The target is a bacterial HTH arsR-type domain-containing protein: MEKIYIDTAKILKAISDPKRLKIVDMLSCREQCACKLQKAFAITQPTLSHDMKVLVESGLIIDRRDGKNIFYSLNPEALKEFHTIMGEIFKNKLHCVCDGHGSHEKKAAGQP

The starting design is an antibody Fv: VH: QVQLQESGPGLVAPSQSLSITCTVSGFSLADFKVNWVRQPPGKGLEWLGMISLSGGAFYNSALKSRLSISKDNSKSQVFLKMNSLHTDDTARYYCARFLFYDIDYWGQGTTVTVSS VL: DIVLTQSPASLSASVGETVTITCRASGNVGDNLAWYQQKQGKSPQLLVYYANYLQDGVPSRFSGSGSGTQYSLKINSLQPDDFGSYYCQHDRNNVTTFGGGTKLEIK

In silico complex, binder last:
């Protein structure tokens, strides 16, 4: 349980910035080079490099080096995986994760 | 309860093909990736490939020409096929559930021996 | 592709000792590094994910650390049940890589 929240939070943090969210949107159309992204946001190379590092480490973005150039593309499988898990977290359920009450023990031992 | 179980041929002759089926329960193949990993006797783990939620497959580049991974979501089954077997392909073959960055559940594995 | 180099390849230690196993990556892995334990005759099991988080049910005597290209798994106060093989793992761009493994044997 803790792992799924830690993983999901890492992805949420990667896109919690408006610029990084816009980058993801721009990459949904096609692969883009770093130079084109830099121009689109009028930002420095170090600033873009940081943003892309965050996105690539989250798994949402795939990087590809071609000589001195770096190209970025969306990882649609990672996005689908993320959407699936977020859907489970937001889902209206019969049994909620917070149904436990403080220190009270569960008895239910021996149930298969 | 999440489970994965491999079923394979046991013994296969060199130059033939290997087919292994992974049957899963406790989760949907529409929602999770599944990896294939093998382990030769006394050796380490070698990643073979992964099939993603949408059915796209990704492969170990050194083995890609011999591998095919597919699945049938309605049967809860993932399939591994490896062509042109050599004795070096003798190993225990695992299927395993992948989520985001790593593997959270492994099958028990099935041993495949490639012998003339 | 990232290459993971584990050291040592094998290690003998006594119950009660503290051991450290290392994993060096050929490039920065951004803390996307997991550790697995494989007891003899069994399937691997996840121990540590995201470099230093323990999987549920893993005893606190296990700890992961590191950053960038160098990572470690530390086992304090070894128990008989800790002997087996340990593997590091990284995933990037839909490709998974394992380290070569470290076999931990009882002295």
């Amino acid at each position: 349980m803790e792992k799924i929240y830690i993983d999901t939070a890492k992805i949420l943090k990667a896109i919690s910035d408006p610029k990084r969210l816009k980058i993801v949107d721009m990459l949904s159309c096609r692969e883009q080079c770093a130079c084109k992204l830099q121009k689109a946001f009028a930002i420095t190379q170090p600033t873009l490099s940081h943003d892309m590092k965050v996105l690539v480490e989250s798994g949402l973005i795939i990087d590809r080096r071609d000589g001195k150039n770096i190209f970025y593309s969306l990882n649609p499988e990672a996005l689908k995986e993320f959407h699936t898990i977020m859907g489970e977290i937001f889902k209206n359920k019969l049994h909620c994760v917070c149904d436990g009450h403080g220190s009270h023990e569960k008895k239910a031992a021996g149930q298969p | 309860q999440v489970q994965l179980q491999e079923s394979g041929p046991g013994l296969v002759a060199p130059s033939q093909s290997l087919s292994i089926t992974c049957t899963v329960s406790g989760f949907s193949l529409a929602d999770f990736k599944v990896n294939w990993v093998r382990q030769p006797p006394g050796k380490g783990l070698e990643w073979l490939g992964m099939i993603s939620l949408s059915g796209g497959a990704f492969y170990n580049s050194a083995l890609k020409s011999r591998l095919s991974i597919s699945k049938d979501n309605s049967k809860s089954q993932v399939f591994l096929k490896m062509n042109s077997l050599h004795t070096d392909d003798t190993a225990r073959y695992y299927c395993a559930r992948f989520l985001f960055y790593d593997i959270d559940y492994w099958g028990q594995g099935t041993t495949v021996t490639v012998s003339s | 592709d990232i290459v993971l180099t584990q050291s040592p390849a094998s290690l003998s230690a006594s119950v009660g000792e503290t051991v450290t196993i290392t994993c060096r990556a050929s490039g920065n892995v951004g803390d996307n590094l997991a550790w697995y334990q494989q007891k003899q005759g069994k399937s691997p099991q996840l121990l540590v994910y995201y470099a230093n988080y323990l999987q549920d049910g893993v005893p606190s005597r296990f700890s992961g650390s590191g950053s960038g290209t160098q990572y470690s798994l530390k086992i304090n106060s070894l128990q008989p049940d800790d002997f087996g093989s340990y593997y590091c793992q990284h995933d990037r761009n839909n490709v998974t890589t394992f380290g070569g493994g470290t076999k931990l044997e009882i002295k």

The site spans the target's N-terminal helix (Lys3 to Ile11), a helical stretch from Lys53 to Ser58, the strand from Ile61 to Asp63, and Asn75 with the helix that follows it. Antibody residues are marked HC (heavy chain) or LC (light chain) and numbered sequentially along each chain; unmarked residues belong to the target. At the outset, HC Phe100 and HC Tyr101 of CDR-H3 lie against the N-terminal helix, with HC Phe100 also reaching Phe82 and Ile85. CDR-H1 and CDR-H2 meet Glu81 and Glu77, and CDR-L3 meets the strand.

All structures and binding outcomes here are computed, and none is measured. Each step is compared with the incumbent, the best design up to that point.

Step 1 changes HC lysine 33 to arginine and HC phenylalanine 58 to tyrosine, and computed binding goes up. HC Arg33, in CDR-H1, retains the lysine's salt bridge to Glu81 and also rests against Glu77. In CDR-H2, where the phenylalanine had no stable contact, HC Tyr58 packs and hydrogen-bonds with Glu77, while HC Ser52 loses its hold on that residue. A broad guanidinium group and an added hydroxyl both plausibly suit this acidic patch, though their contributions cannot be separated. Both substitutions are carried forward.

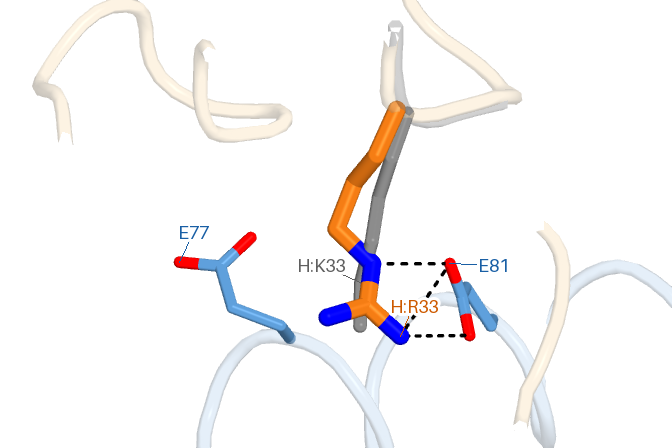
HC lysine 33 to arginine, with the old side chain in gray, the new one in orange, and target Glu77 and Glu81 in blue. Only one of the repeated predictions is pictured each time, with dashes for its possible hydrogen bonds; the text follows the consensus of the predictions, so the two can differ.

Step 2 changes LC tyrosine 49 to glutamine and LC asparagine 93 to tyrosine, giving a much poorer predicted binder. At framework position 49, glutamine still touches Lys3 and Ile6 and adds a hydrogen bond to Asp7. LC Tyr93, in CDR-L3, preserves the contacts with Ile62 and Asp63. Elsewhere, HC Tyr58 leaves Glu77 and HC Tyr101 leaves Asp7, while HC Phe32 gains Thr84 and Ile85. The local contacts do not explain the drop, which may reflect this wider rearrangement.

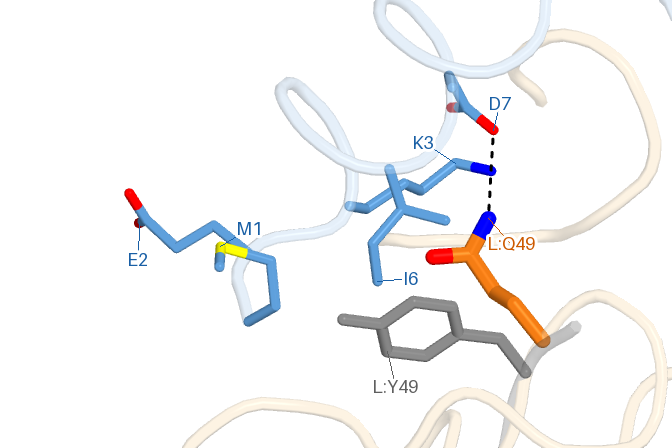
LC tyrosine 49 to glutamine, with target Lys3, Ile6 and Asp7.

In step 3, LC glycine 30 to histidine is predicted to weaken binding. The CDR-L1 glycine only grazes Glu57, whereas histidine lies against Lys53 and Glu57 and hydrogen-bonds to the latter. LC Asn94, however, loses contact with Glu77. The loop may accommodate a side chain here only at some cost.

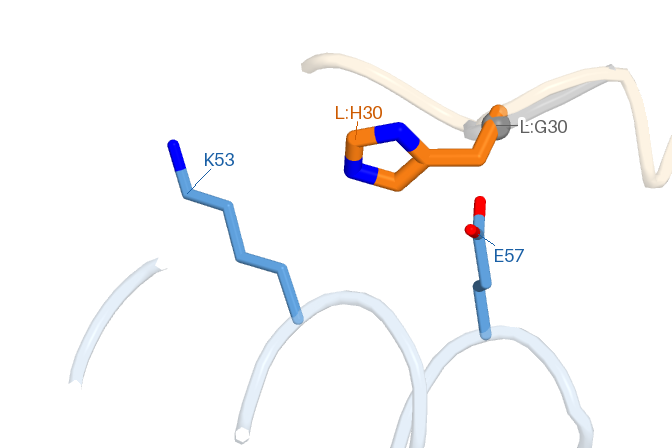
LC glycine 30 to histidine, with target Lys53 and Glu57.

Step 4, HC arginine 33 to methionine, is expected to hurt badly. The variant cannot be placed reliably on the target, so its contacts are unknown. Methionine is long but uncharged, and the likely cost is the salt bridge to Glu81.

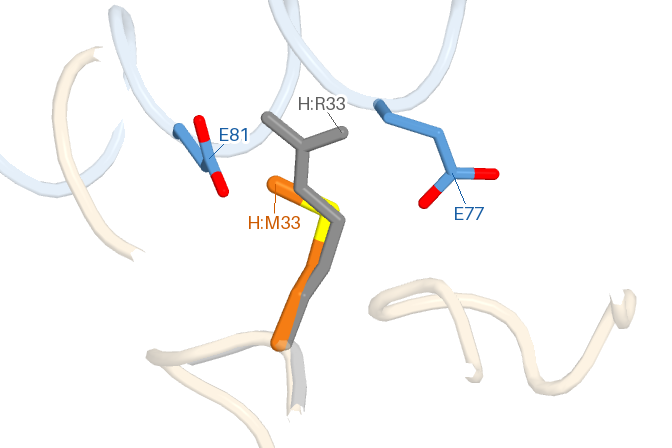
HC arginine 33 to methionine, laid onto the earlier design's pose, with target Glu77 and Glu81.

Step 5, HC serine 52 to glycine, is predicted to be beneficial. Both residues make only marginal contact with Glu77 from CDR-H2. The neighboring HC Leu53 regains contact with Glu81, while LC Asn94 moves off Glu77. With the serine's hydrogen bond already gone, removing its side chain may let the loop settle against the helix. This design becomes the incumbent.

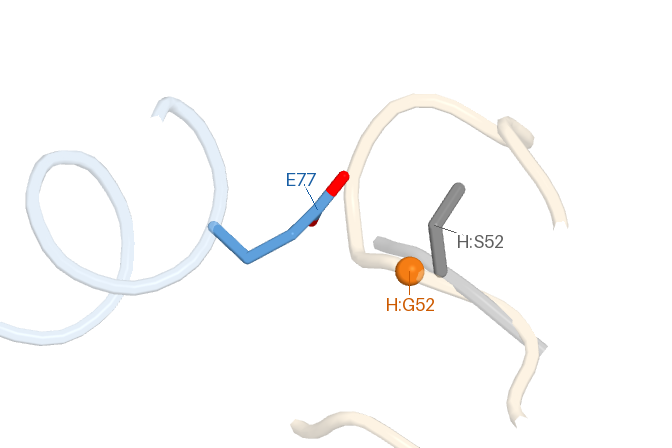
HC serine 52 to glycine, with target Glu77.

With HC arginine 33 to isoleucine in step 6, computed binding goes down sharply. The modelled complex is too uncertain for its contacts to be read. A branched hydrocarbon offers nothing to the carboxylates of Glu77 and Glu81, which suggests that hydrophobic bulk cannot replace the charge.

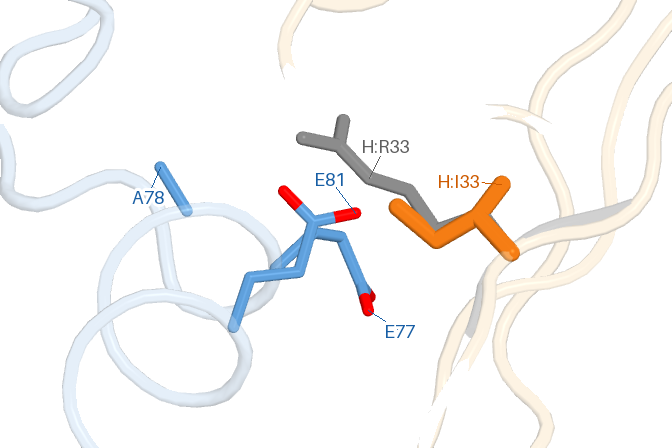
HC arginine 33 to isoleucine, laid onto the earlier design's pose, with target Glu77, Ala78 and Glu81.

Step 7, HC aspartate 102 to glycine, yields a poorer predicted binder. The CDR-H3 aspartate forms a salt bridge with Lys3, which glycine hardly reaches. Backbone-mediated hydrogen bonds from HC Phe100 to Glu81 and from LC Tyr49 to Met1 and Lys3 also disappear. New bonds from HC Leu99 to Lys3 and LC Tyr53 to Lys10 apparently do not compensate.

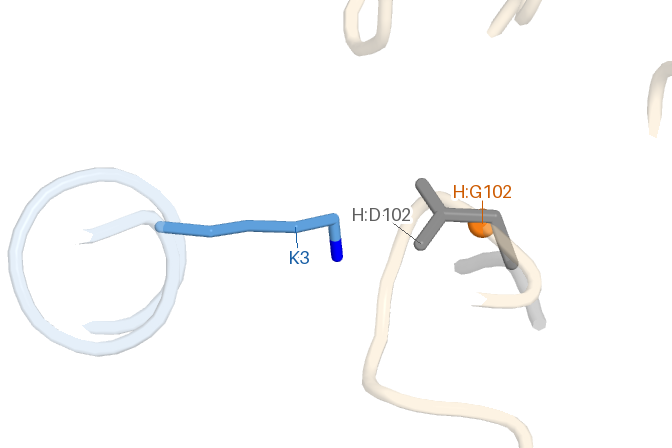
HC aspartate 102 to glycine, with target Lys3.

Step 8 changes LC arginine 92 to threonine and LC asparagine 93 to serine, and is predicted to weaken binding greatly. The original CDR-L3 pair holds Asp63 through the arginine's salt bridge and the asparagine's hydrogen bonds to its side chain and backbone. The shorter replacements leave only contact with Ile62 and a faint touch on Val56, and HC Asp31 also loses Thr84. Releasing Asp63 is the probable cause, but neither substitution is tested alone.

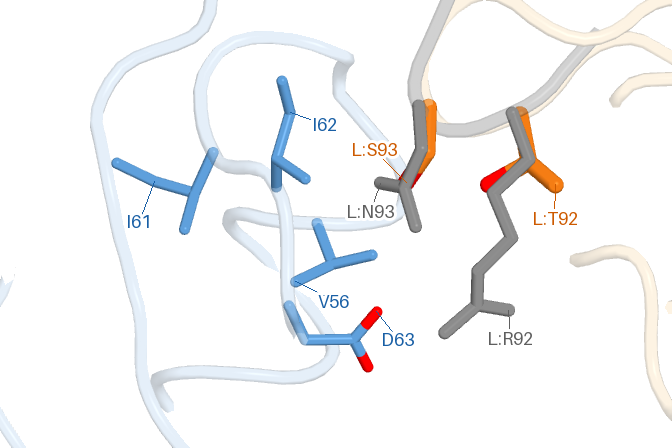
LC arginine 92 to threonine and LC asparagine 93 to serine, with target Val56, Ile62 and Asp63.

Step 9 pairs LC glycine 30 to aspartate with LC tyrosine 49 to leucine, and is expected to hurt. LC Asp30 puts a negative charge beside Glu57. LC Leu49 still packs against Lys3 and Ile6 but cannot make the tyrosine's hydrogen bonds to the backbone of Met1 and Lys3. Contacts with Lys3 also shift from LC Leu46 to HC Leu99 and HC Asp104. Charge repulsion, the lost bonds, or both could be responsible.

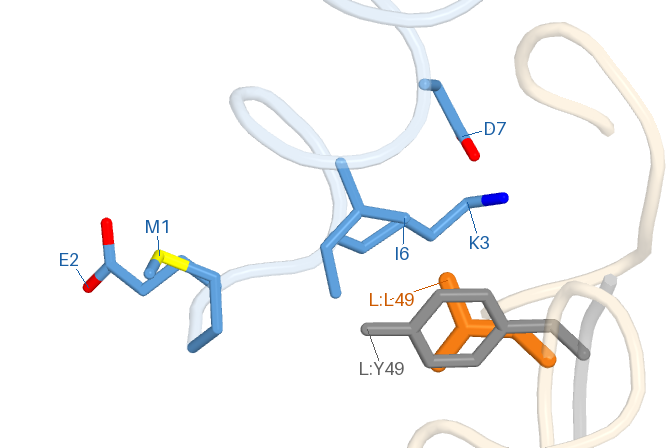
LC tyrosine 49 to leucine, with target Met1, Lys3 and Ile6.

Step 10, LC asparagine 28 to tyrosine, is predicted to be neutral. Either side chain only brushes Lys53 and Glu57, suggesting that this CDR-L1 position is peripheral. LC Tyr50 gains contact with Ile6 to no evident benefit, and the incumbent stands.

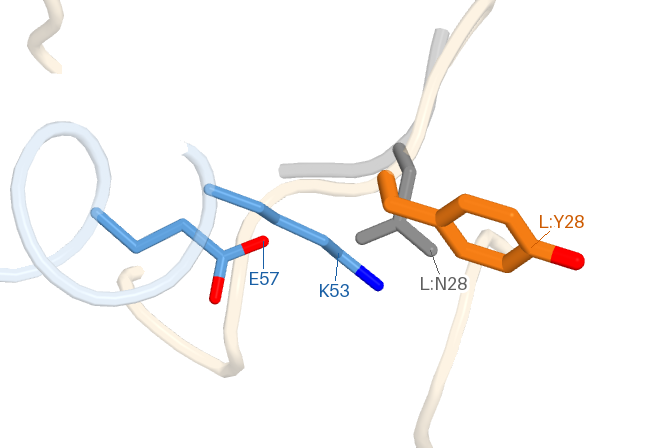
LC asparagine 28 to tyrosine, with target Lys53 and Glu57.

Step 11 applies HC arginine 33 to methionine to the design carrying HC Gly52, and the result is a far poorer predicted binder. Here the contacts can be read: methionine still lies against Glu77, but the salt bridge to Glu81 is absent and HC Leu99 also loses Glu81. Together with steps 4 and 6, this points to a need for positive charge.

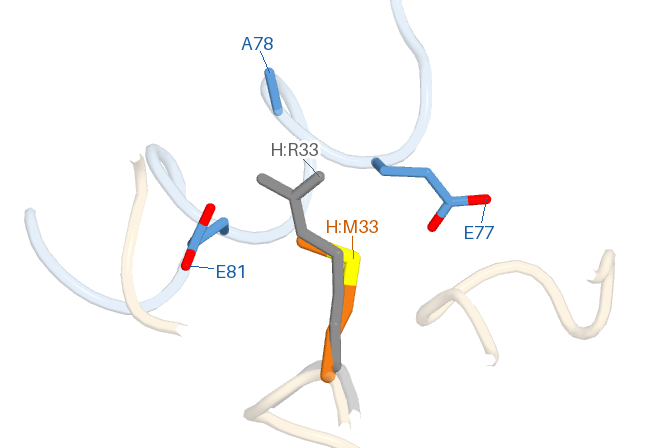
HC arginine 33 to methionine, with target Glu77, Ala78 and Glu81.

In step 12, LC tyrosine 50 to histidine is predicted to strengthen binding. The CDR-L2 tyrosine rests against Lys10, whereas histidine packs against Ile6 and hydrogen-bonds to Asp7. The smaller, polar ring appears better matched to a spot where a hydrophobic and an acidic residue sit side by side. The substitution is kept.

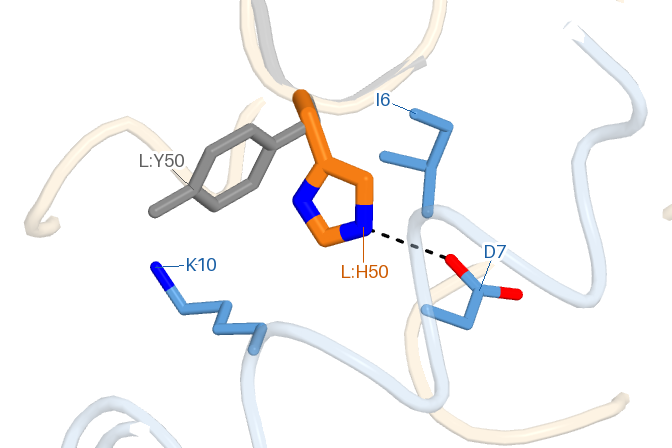
LC tyrosine 50 to histidine, with target Ile6, Asp7 and Lys10.

Step 13 changes HC tyrosine 105 to glutamate and LC asparagine 94 to phenylalanine, and computed binding goes down. HC position 105, in CDR-H3, has no persistent target contact in either form. In CDR-L3, LC Phe94 trades a hydrogen bond to Asn75 for packing against Ile62, Asn75, Pro76 and Glu77. HC Ser54 and HC Tyr58 each lose an interaction with Glu77. The ring may crowd that region, although an indirect effect of HC Glu105 is also possible.

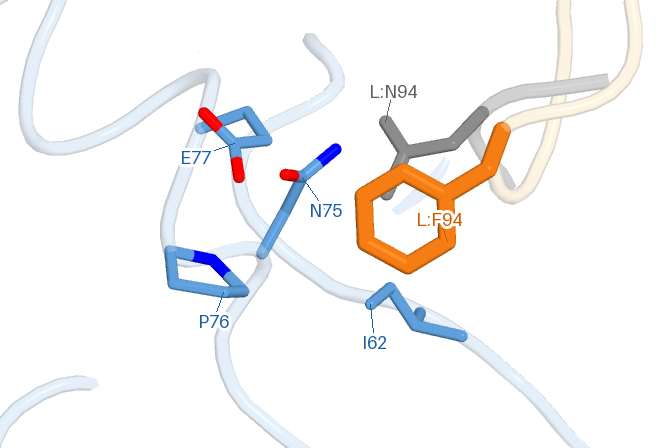
LC asparagine 94 to phenylalanine, with target Ile62, Asn75, Pro76 and Glu77.

Step 14, HC arginine 97 to proline with LC tyrosine 49 to arginine, is predicted to be deleterious. HC position 97 makes no lasting target contact, though proline could reshape the base of CDR-H3. LC Arg49 forms a salt bridge with Asp7, but brings its charge close to Lys3 and gives up Ile6 and the bond to Met1. In CDR-L1, LC Asp31 pairs with Lys10, while LC Gly30 and LC Asn32 lose their hydrogen bonds to the target. Either substitution could account for the result.

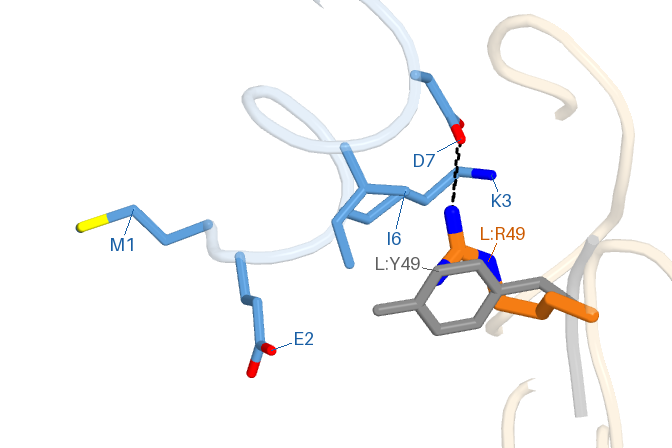
LC tyrosine 49 to arginine, with target Met1, Lys3, Ile6 and Asp7.

Step 15, LC tyrosine 53 to phenylalanine, leaves computed binding essentially unchanged. Both rings pack against Ile6 from CDR-L2, so the hydroxyl seems dispensable. HC Ser54 loses its hydrogen bonds to Glu77 without an apparent penalty. The incumbent is retained.

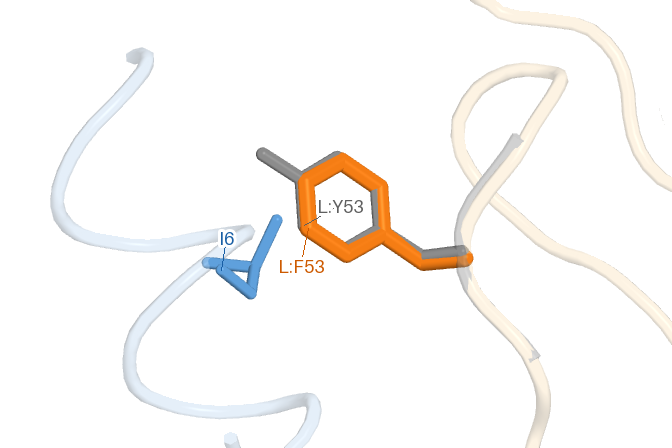
LC tyrosine 53 to phenylalanine, with target Ile6.

The best design overall is that of step 12, carrying HC Arg33, HC Gly52, HC Tyr58 and LC His50. It is a much better predicted binder than the start, and its interface is modelled with confidence.

Its sequence is: VH: QVQLQESGPGLVAPSQSLSITCTVSGFSLADFRVNWVRQPPGKGLEWLGMIGLSGGAYYNSALKSRLSISKDNSKSQVFLKMNSLHTDDTARYYCARFLFYDIDYWGQGTTVTVSS VL: DIVLTQSPASLSASVGETVTITCRASGNVGDNLAWYQQKQGKSPQLLVYHANYLQDGVPSRFSGSGSGTQYSLKINSLQPDDFGSYYCQHDRNNVTTFGGGTKLEIK

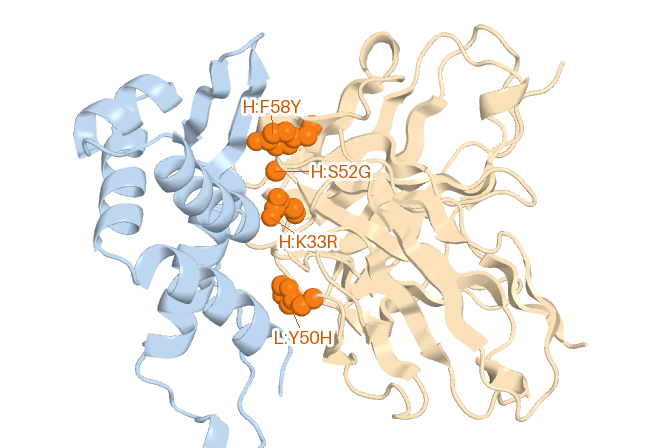
The final complex, with the target in pale blue, the antibody in pale orange, and side chains that differ from the start as orange spheres.

Against this target, the predictions favor matched charges and hydrogen bonds around an aromatic center. HC Phe100 and HC Tyr101, never varied here, form that center against Ile11, Phe82, Ile85 and Lys10. The acidic Glu77 and Glu81 patch is best served by a positive side chain at HC 33, with arginine accompanied by tyrosine at HC 58 and glycine at HC 52. Lys3 favors aspartate at HC 102, and Asp63 favors the arginine and asparagine pair at LC 92 and 93. Along the N-terminal helix, the preferred arrangement is histidine at LC 50 and an aromatic ring at LC 53. Tyrosine at LC 49 and asparagine at LC 94 are the safer choices, although their replacements are tested only in combination.

The predictions disfavor hydrophobic replacements at HC 33, removal of the partners of Lys3 or Asp63, and histidine at LC 30. Like charges beside Glu57 or Lys3 also appear only in poorer predicted binders. Added contact is not by itself expected to help, particularly when existing interactions are lost elsewhere.